Minibinder designs against a tick transposon protein

The starting design was a 63-residue minibinder with an N-terminal loop and two helices, modelled against a transposon protein from Ixodidae ticks, possibly a single domain of it.

Target: MLEATCADLAQKVKDHESRLLHLEQYSRNANVELKGIPYNATENLIDTVIKIGEKVGVPLEDADFESVHRVPTSNLTKKNIVVQFARRQKRDCFLENARTVRLKCSDIGFDSEEPFFVNEHLCRVP

Starting design: SDDYLSDEGYYYYEEGHNYLIRYLYDRILEAFGGDRASDETRRAIKRAANNAASVIMLELAAQ

Predicted structure:
């Protein structure tokens, strides 16, 4: 009785831990990372990503995003941007199409021909 | 890699950011009509909350 109850609880804890890890990885599967876009404290990040969508042939609207934000990186002038899509299907379409376009900062309104990149946002797994 | 945060640090950064967006969105929405706000107003508020949360979180990370 007690031994069987303990085994059941231990299995439930393992299931919970596995589900938490899966959910963390799942949330990143709806993300992309933008690398090389110059930081500007007055930028409109959602508007910027919508402009990228136009360039890569993926129409986007505000409802497509959970968030769009800068992250601290070693490159203080071009901090990476993480785009959290509301739906993985839209993220996959955006990422797939972006791989077919050589994106440059002038495509989104900067006075610069330097490239920027759209990457998967992956967990580091040891 | 040019990542500044570990995977664990990044997880907490994202949670803090998502909380802050929701907080700012709700506070601003209350000031601009609440339940009666138009879809256009709600979109503008989302963009404002999103950008403000990004700036605030970066400033906190720089301290």
């Amino acid at each position: 009785m007690l031994e069987a109850t303990c085994a059941d609880l231990a299995q439930k804890v393992k299931d919970h831990e596995s589900r938490l890890l899966h959910l963390e990885q799942y949330s990143r599967n709806a993300n992309v990372e933008l690398k090389g876009i110059p930081y500007n404290a007055t930028e409109n990040l959602i508007d910027t990503v919508i402009k990228i969508g136009e360039k890569v042939g993926v129409p986007l609207e505000d409802a497509d995003f959970e968030s769009v934000h800068r992250v601290p990186t070693s490159n203080l002038t071009k901090k990476n941007i993480v785009v959290q899509f509301a739906r993985r299907q839209k993220r996959d379409c955006f990422l797939e199409n972006a791989r077919t376009v050589r994106l440059k900062c002038s495509d989104i309104g900067f006075d610069s021909e330097e490239p920027f990149f759209v990457n998967e946002h992956l967990c580091r797994v040891p | 890699s040019d990542d500044y945060l570990s995977d664990e640090g990044y997880y907490y950064y994202e949670e803090g950011h998502n909380y802050l967006i929701r907080y700012l969105y709700d506070r601003i929405l209350e000031a601009f009509g609440g339940d009666r706000a138009s879809d256009e107003t709600r979109r503008a508020i989302k963009r404002a909350a999103n950008n403000a949360a990004s700036v605030i979180m970066l400033e906190l990370a720089a301290q």

Both helices lay against the target's stretch from Ser67 to Pro72. The loop and first helix also reached target Arg28, His121 and Arg124, while the second helix met the region around target Ile46, Asp47 and Asp62. All structures and binding effects here were predicted by computation, and none was measured. Each design was built on the baseline, meaning the best design up to that point, and compared with it. Changes always refer to the binder.

The first design made p.Tyr10Phe in the first helix, where the tyrosine lay against target Arg28, Val71 and His121 and hydrogen-bonded to His121. The change was predicted to be neutral for binding and was not kept. Phenylalanine lost the hydrogen bond but packed against target Arg28, Val82 and His121, suggesting that the hydroxyl was dispensable.

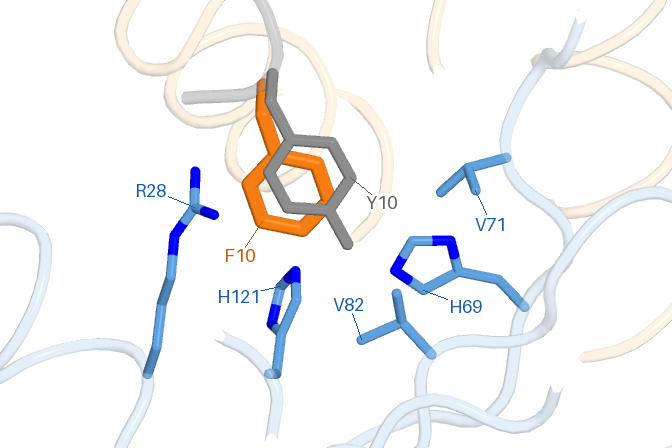
The p.Tyr10Phe site with target Arg28, Val82 and His121, showing the old side chain in gray, the new one in orange and target residues in blue. Only one of the repeated predictions is pictured each time, with dashes for its possible hydrogen bonds; the discussion ignores those that don't recur across predictions.

The next design combined p.Tyr4Ile, p.Leu5Tyr and p.Asn50Arg. In the loop, Tyr4 touched target Pro72 and Thr73, and Leu5 touched Pro72 and bonded through its backbone to target Arg124. Asn50, in the second helix, lay on target Ile46 and Val68 and bonded to the Val68 backbone. Together the changes lowered predicted affinity sharply. No reliable binding arrangement emerged, so the cause remained open.

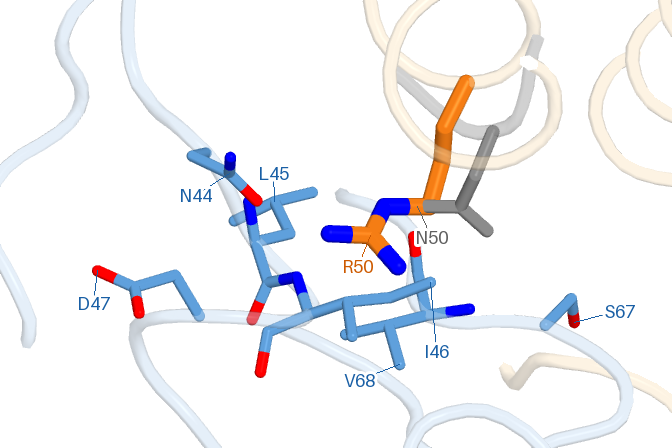
The p.Asn50Arg variant overlaid on the baseline pose, near target Ile46 and Val68.

Another design carried p.Glu14Pro, p.Lys46Tyr and p.Leu58Val. Glu14, in the first helix, hydrogen-bonded to target His69 and Gln84. In the second helix, Lys46 bonded to the backbone of target Asp62 and Phe65, and Leu58 nestled among target Tyr39, Arg70, Val71, Pro72 and Lys79. The computed verdict was impairment. The binder shifted, with Pro14 moving to target His121, Tyr46 to target Ile46 and Glu66, and Val58 keeping only Arg70 and Lys79. Proline may have distorted the helix, though the changes could not be separated.

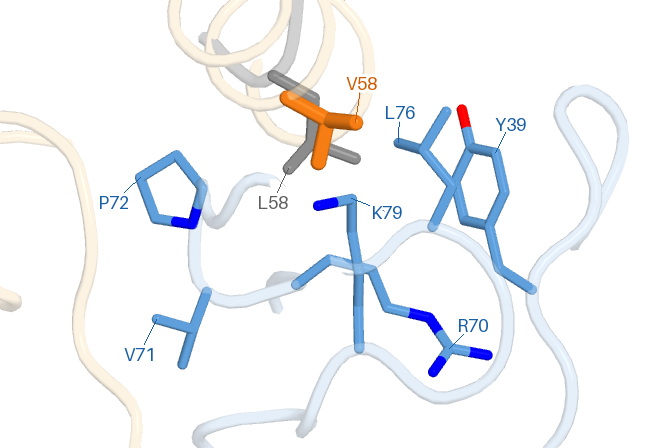
The p.Leu58Val site with target Tyr39, Arg70, Pro72 and Lys79.

Next came p.Leu5Ile, p.Asp7Glu and p.Lys46Asn. Asp7, early in the first helix, formed a salt bridge with target Arg28 and bonded to the target Arg124 backbone, while Leu5 and Lys46 made the backbone bonds described above. With these applied, binding was expected to be greatly reduced. The model could not place the binder confidently. Altered side-chain reach at both ends of the interface may have contributed.

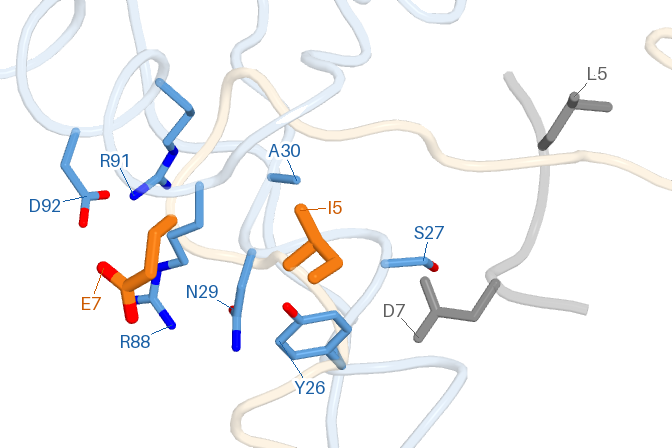
The p.Asp7Glu and p.Leu5Ile variant overlaid on the baseline pose, with target Tyr26, Ser27 and Arg88.

The changes p.Asp2His, p.Asn50Ser and p.Leu58Met replaced a loop residue paired with target Lys35, the asparagine bonded to target Val68 and the leucine beside target Pro72. Predicted engagement of the target waned drastically. There was no dependable pose to inspect, although serine may have been too short to replace the asparagine's bond.

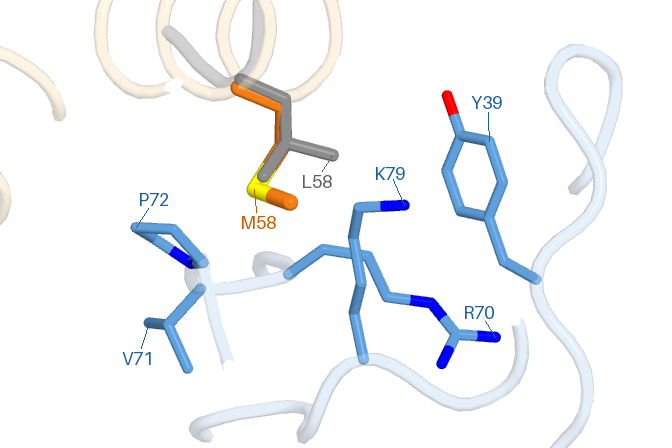
The p.Leu58Met variant overlaid on the baseline pose, near target Tyr39, Pro72 and Lys79.

A further design joined p.Asp2Glu, p.Tyr10Phe and p.Glu14Gln, at positions that had contacted target Lys35, His121, and His69 with Gln84, respectively. In the modelled complex it bound more favorably, and it became the baseline. Glu2 made backbone bonds with target Thr73 and Ser74, and Phe10 packed against target His69, Val82 and His121. Gln14 kept the His69 hydrogen bond, and binder Asn18 gained one to target Ser67. Since p.Tyr10Phe alone had been neutral, the gain probably involved the other changes or the combination.

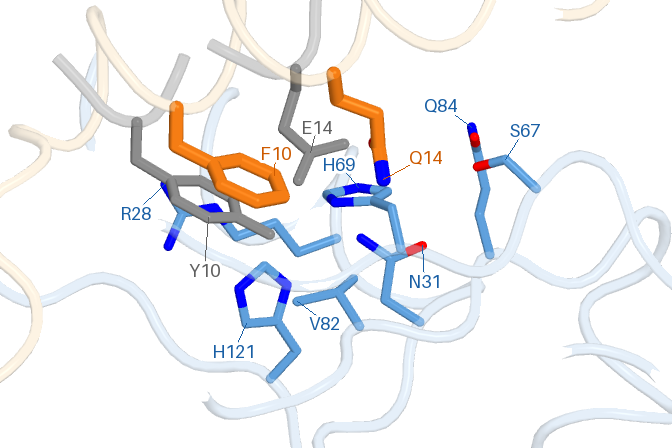
The p.Tyr10Phe and p.Glu14Gln sites with target His69, Val82, Gln84 and His121.

On this baseline, p.Glu2Tyr, p.Phe10Ile and p.His17Tyr altered those Glu2 and Phe10 contacts and a first-helix histidine resting on target His69. The set was predicted to be detrimental to binding. Tyr17 still touched His69, but Tyr2 and Ile10 found no stable partners, and the binder shifted, releasing the hold of its Leu5 and the salt bridge of its Asp7. Losing the ring at position 10 was one plausible cause.

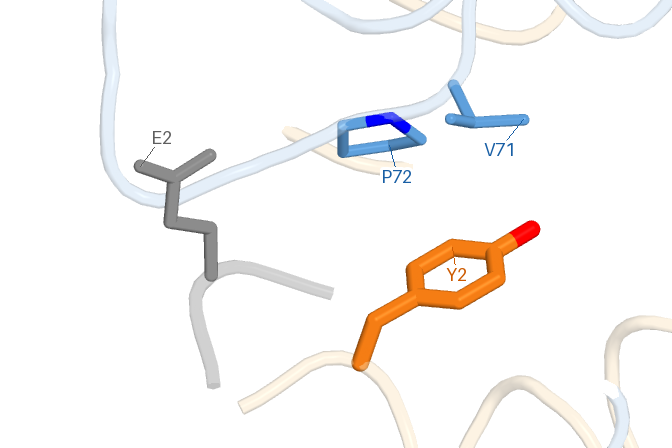
The p.Glu2Tyr site near target Val71 and Pro72, with the old binder overlaid on the new pose.

The single change p.Ser54Asn affected a second-helix serine that touched target His69 and bonded to the target Arg70 backbone. It left predicted affinity about the same and was not kept. Asparagine preserved the bond and added packing on Arg70, but binder Asn51 lost its bonds to the backbone of target Glu43 and Leu45. These effects may have cancelled.

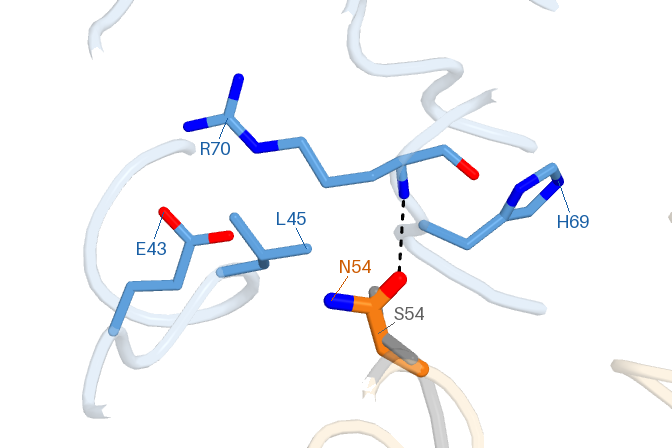
The p.Ser54Asn site with target Glu43, Leu45, His69 and Arg70.

The following design held p.Leu5Arg, p.Asn18Gln and p.Leu58Ile. The leucines flanked target Pro72, and Asn18, in the first helix, hydrogen-bonded to target Ser67 and Gln84. The computed verdict was severe impairment. Arg5 only grazed Pro72 and lost the bond to target Arg124, Gln18 kept only Gln84, and Ile58 no longer reached target Tyr39. These losses probably added up.

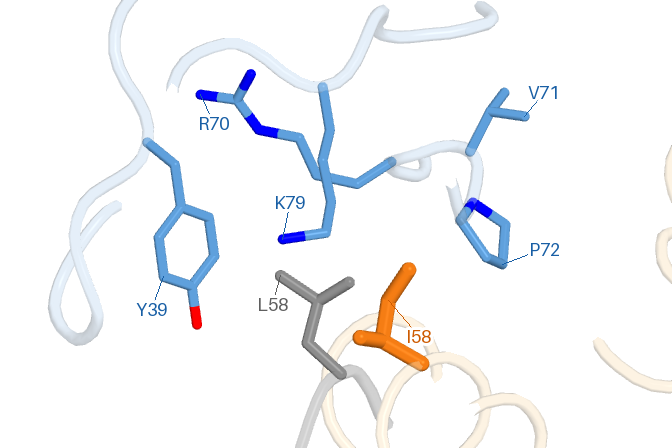
The p.Leu58Ile site with target Tyr39, Val71, Pro72 and Lys79.

The change p.Ile28Leu involved a first-helix residue with no consistent target contact. Binding was expected to be maintained, and the baseline stayed. Leucine also stood clear of the target, which likely explained the indifference.

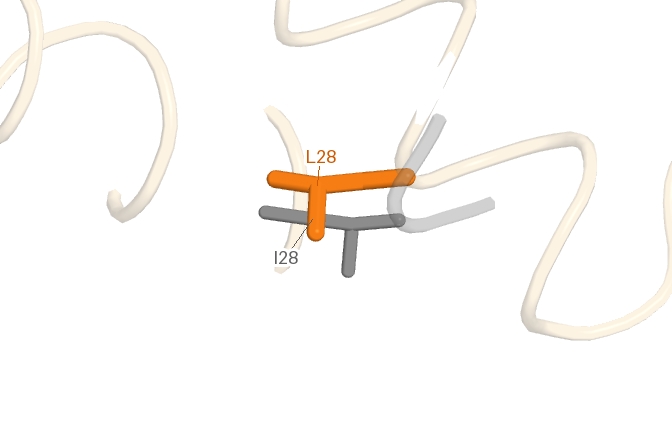
The p.Ile28Leu site, with no target residue near enough to draw.

With p.Glu8Val, the residue replaced was a first-helix glutamate that brushed target Glu24. Modelled engagement persisted essentially unchanged, and the change was not adopted. Valine was just as peripheral, so removing the negative charge there apparently mattered little.

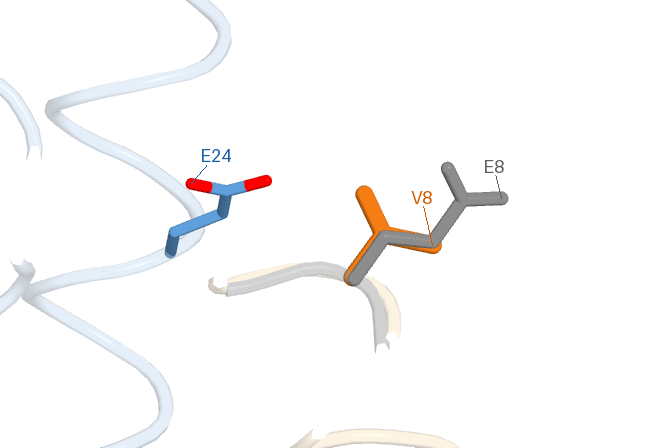
The p.Glu8Val site beside target Glu24.

Another combination was p.Asp3Glu, p.Arg43His and p.Leu58Glu. In the baseline, loop residue Asp3 touched target Val71 and formed a salt bridge with target Arg124, Arg43 in the second helix lay on target Asp62, and Leu58 filled its usual site. In the modelled complex this design bound less favorably. Glu3 sat near the like-charged target Glu33, His43 hydrogen-bonded to Asp62, and Glu58 traded its packing for a salt bridge with target Lys79. The new polar contacts apparently did not repay the losses.

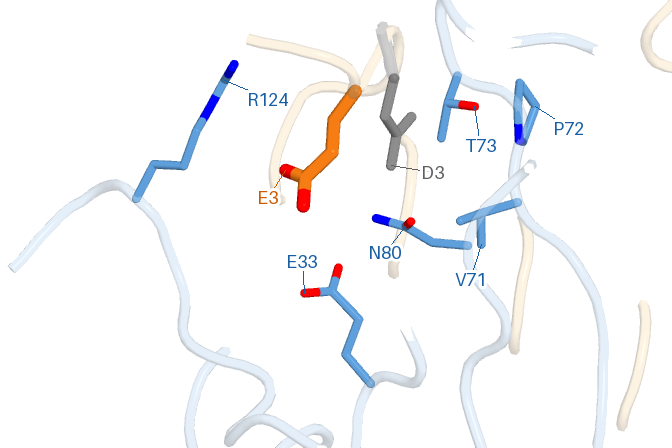
The p.Asp3Glu site with target Glu33, Val71 and Arg124.

Then came p.Glu2Arg, p.Arg47Ala and p.Leu58Thr. Glu2 bonded to target Thr73 and Ser74, Arg47 in the second helix formed salt bridges with target Asp47 and Asp62, and Leu58 packed beside target Pro72. The set was predicted to be highly detrimental. No trustworthy pose was found. Removing both the salt bridges and a hydrophobic anchor may have been too costly.

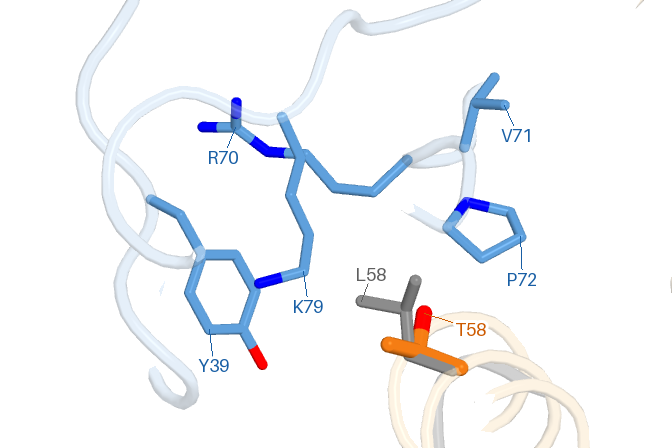
The p.Leu58Thr variant overlaid on the baseline pose, near target Tyr39, Pro72 and Lys79.

The change p.Gln14Met replaced the amide that hydrogen-bonded to target His69 and lay against target Gln84. It lowered predicted affinity steeply. Methionine merely packed on His69, and binder Phe10 lost touch with that histidine. The site seemed to need a hydrogen-bonding partner, which both glutamate and glutamine had supplied.

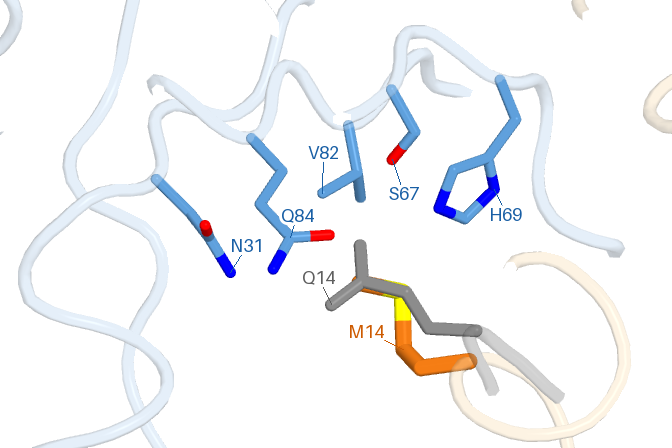
The p.Gln14Met site with target His69 and Gln84.

The same glutamine, with its bond to target His69, was changed in p.Gln14Arg. The computed verdict was heavy impairment. Arginine left His69 for a salt bridge with target Glu24, while binder Leu5 and Asn18 lost their bonds to target Arg124 and Ser67. This supported the inference that the His69 bond mattered more than polarity alone.

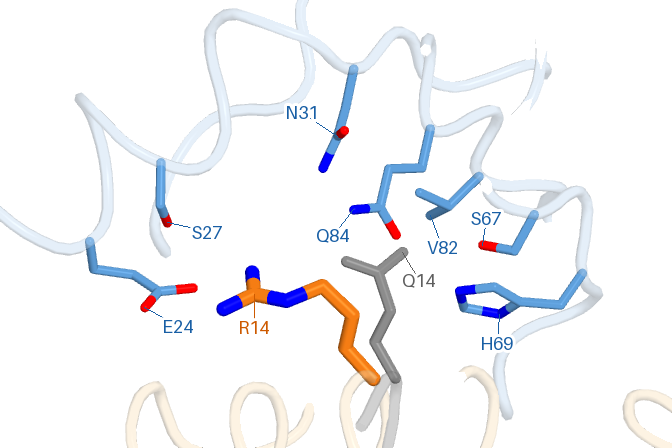
The p.Gln14Arg site with target Glu24, Ser67 and His69.

The changes p.Leu5Val, p.Asp7Glu and p.Leu58Phe altered both leucines around target Pro72 and the aspartate linking target Arg28 and Arg124. With them applied, binding was expected to be much reduced. Val5 scarcely reached Pro72, Glu7 kept the Arg28 salt bridge, and neither bonded to Arg124. Phe58 missed target Tyr39. Even these chemically mild swaps seemed collectively to spoil a close fit.

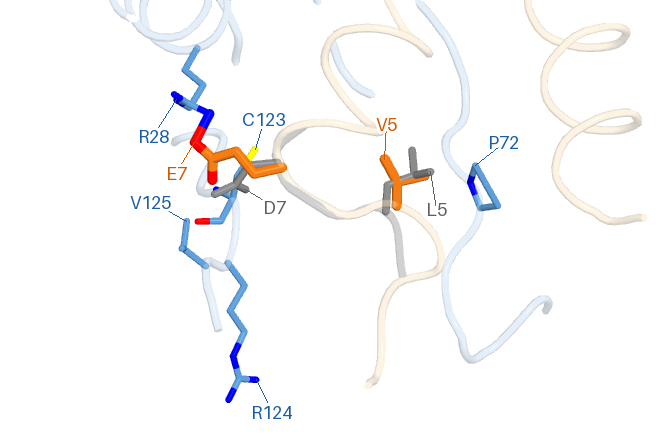
The p.Asp7Glu and p.Leu5Val sites with target Arg28, Pro72 and Arg124, the old binder overlaid on the new pose.

The change p.Arg47Asp reversed the charge of the residue that paired with target Asp47 and Asp62 and lay on target Asn44 and Ile46. Predicted engagement fell dramatically. The new aspartate hydrogen-bonded to Asn44 but lost both salt bridges and sat close to Asp62. Attraction had most likely turned into repulsion.

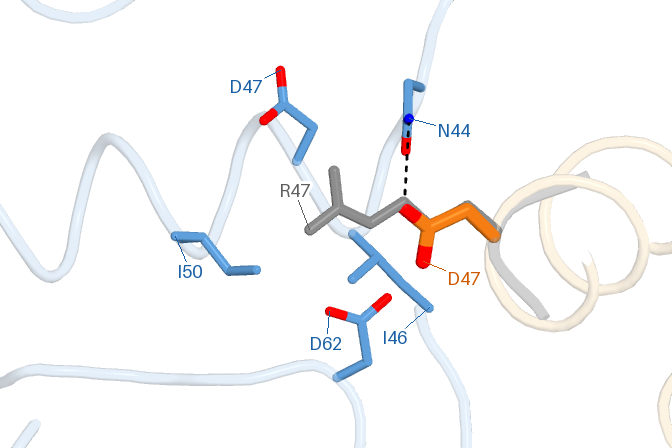
The p.Arg47Asp site with target Asn44, Asp47 and Asp62.

The change p.Ile21Met replaced a first-helix residue resting on target Ser67. In the modelled complex it bound far more favorably, and it became the baseline. Methionine also rested on Ser67, and binder Tyr13 regained contact with target Val71. An unbranched, flexible side chain may have let the helix settle better, but the contacts did not account for so large a gain.

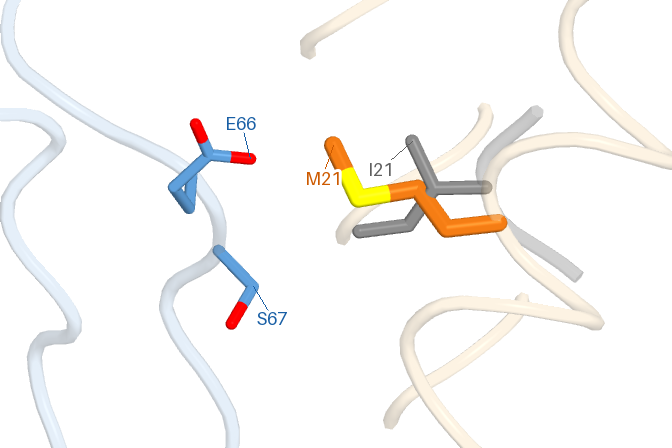
The p.Ile21Met site with target Glu66 and Ser67.

That design was the best overall. It carried p.Asp2Glu, p.Tyr10Phe, p.Glu14Gln and p.Ile21Met, had a confidently modelled interface, and was predicted to bind far better than the starting design.

Final design: SEDYLSDEGFYYYQEGHNYLMRYLYDRILEAFGGDRASDETRRAIKRAANNAASVIMLELAAQ

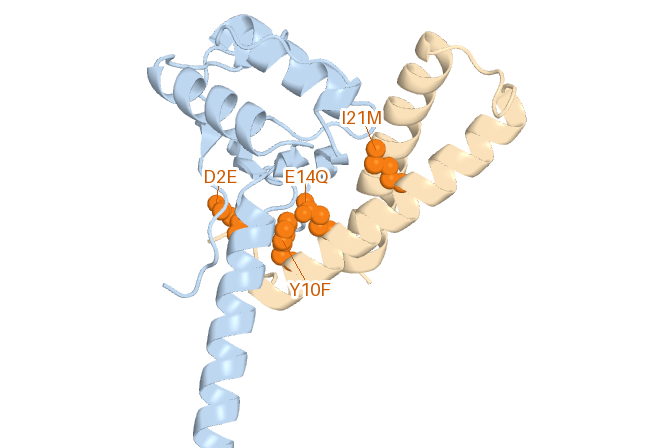
The final complex, with the target in pale blue, the binder in pale orange and side chains that differ from the start as orange spheres.

The clearest preferences came from single changes. The predictions favored a hydrogen-bonding partner for target His69 at binder position 14, glutamine in the best design, and methionine at 21 against target Ser67. They favored arginine at 47, facing target Asp47 and Asp62. Position 10 accepted either aromatic ring tried near target His121, position 54 accepted serine or asparagine, and positions 8 and 28 tolerated the swaps tested.

With less certainty, because these were only changed in groups, the predictions favored keeping Leu5 and Leu58 around target Pro72, Asp7 between target Arg28 and Arg124, and Asn18, Lys46 and Asn50 as hydrogen-bonding partners. They argued against methionine or arginine at 14, a negative charge at 47, and trading the packing of Leu58 for a salt bridge.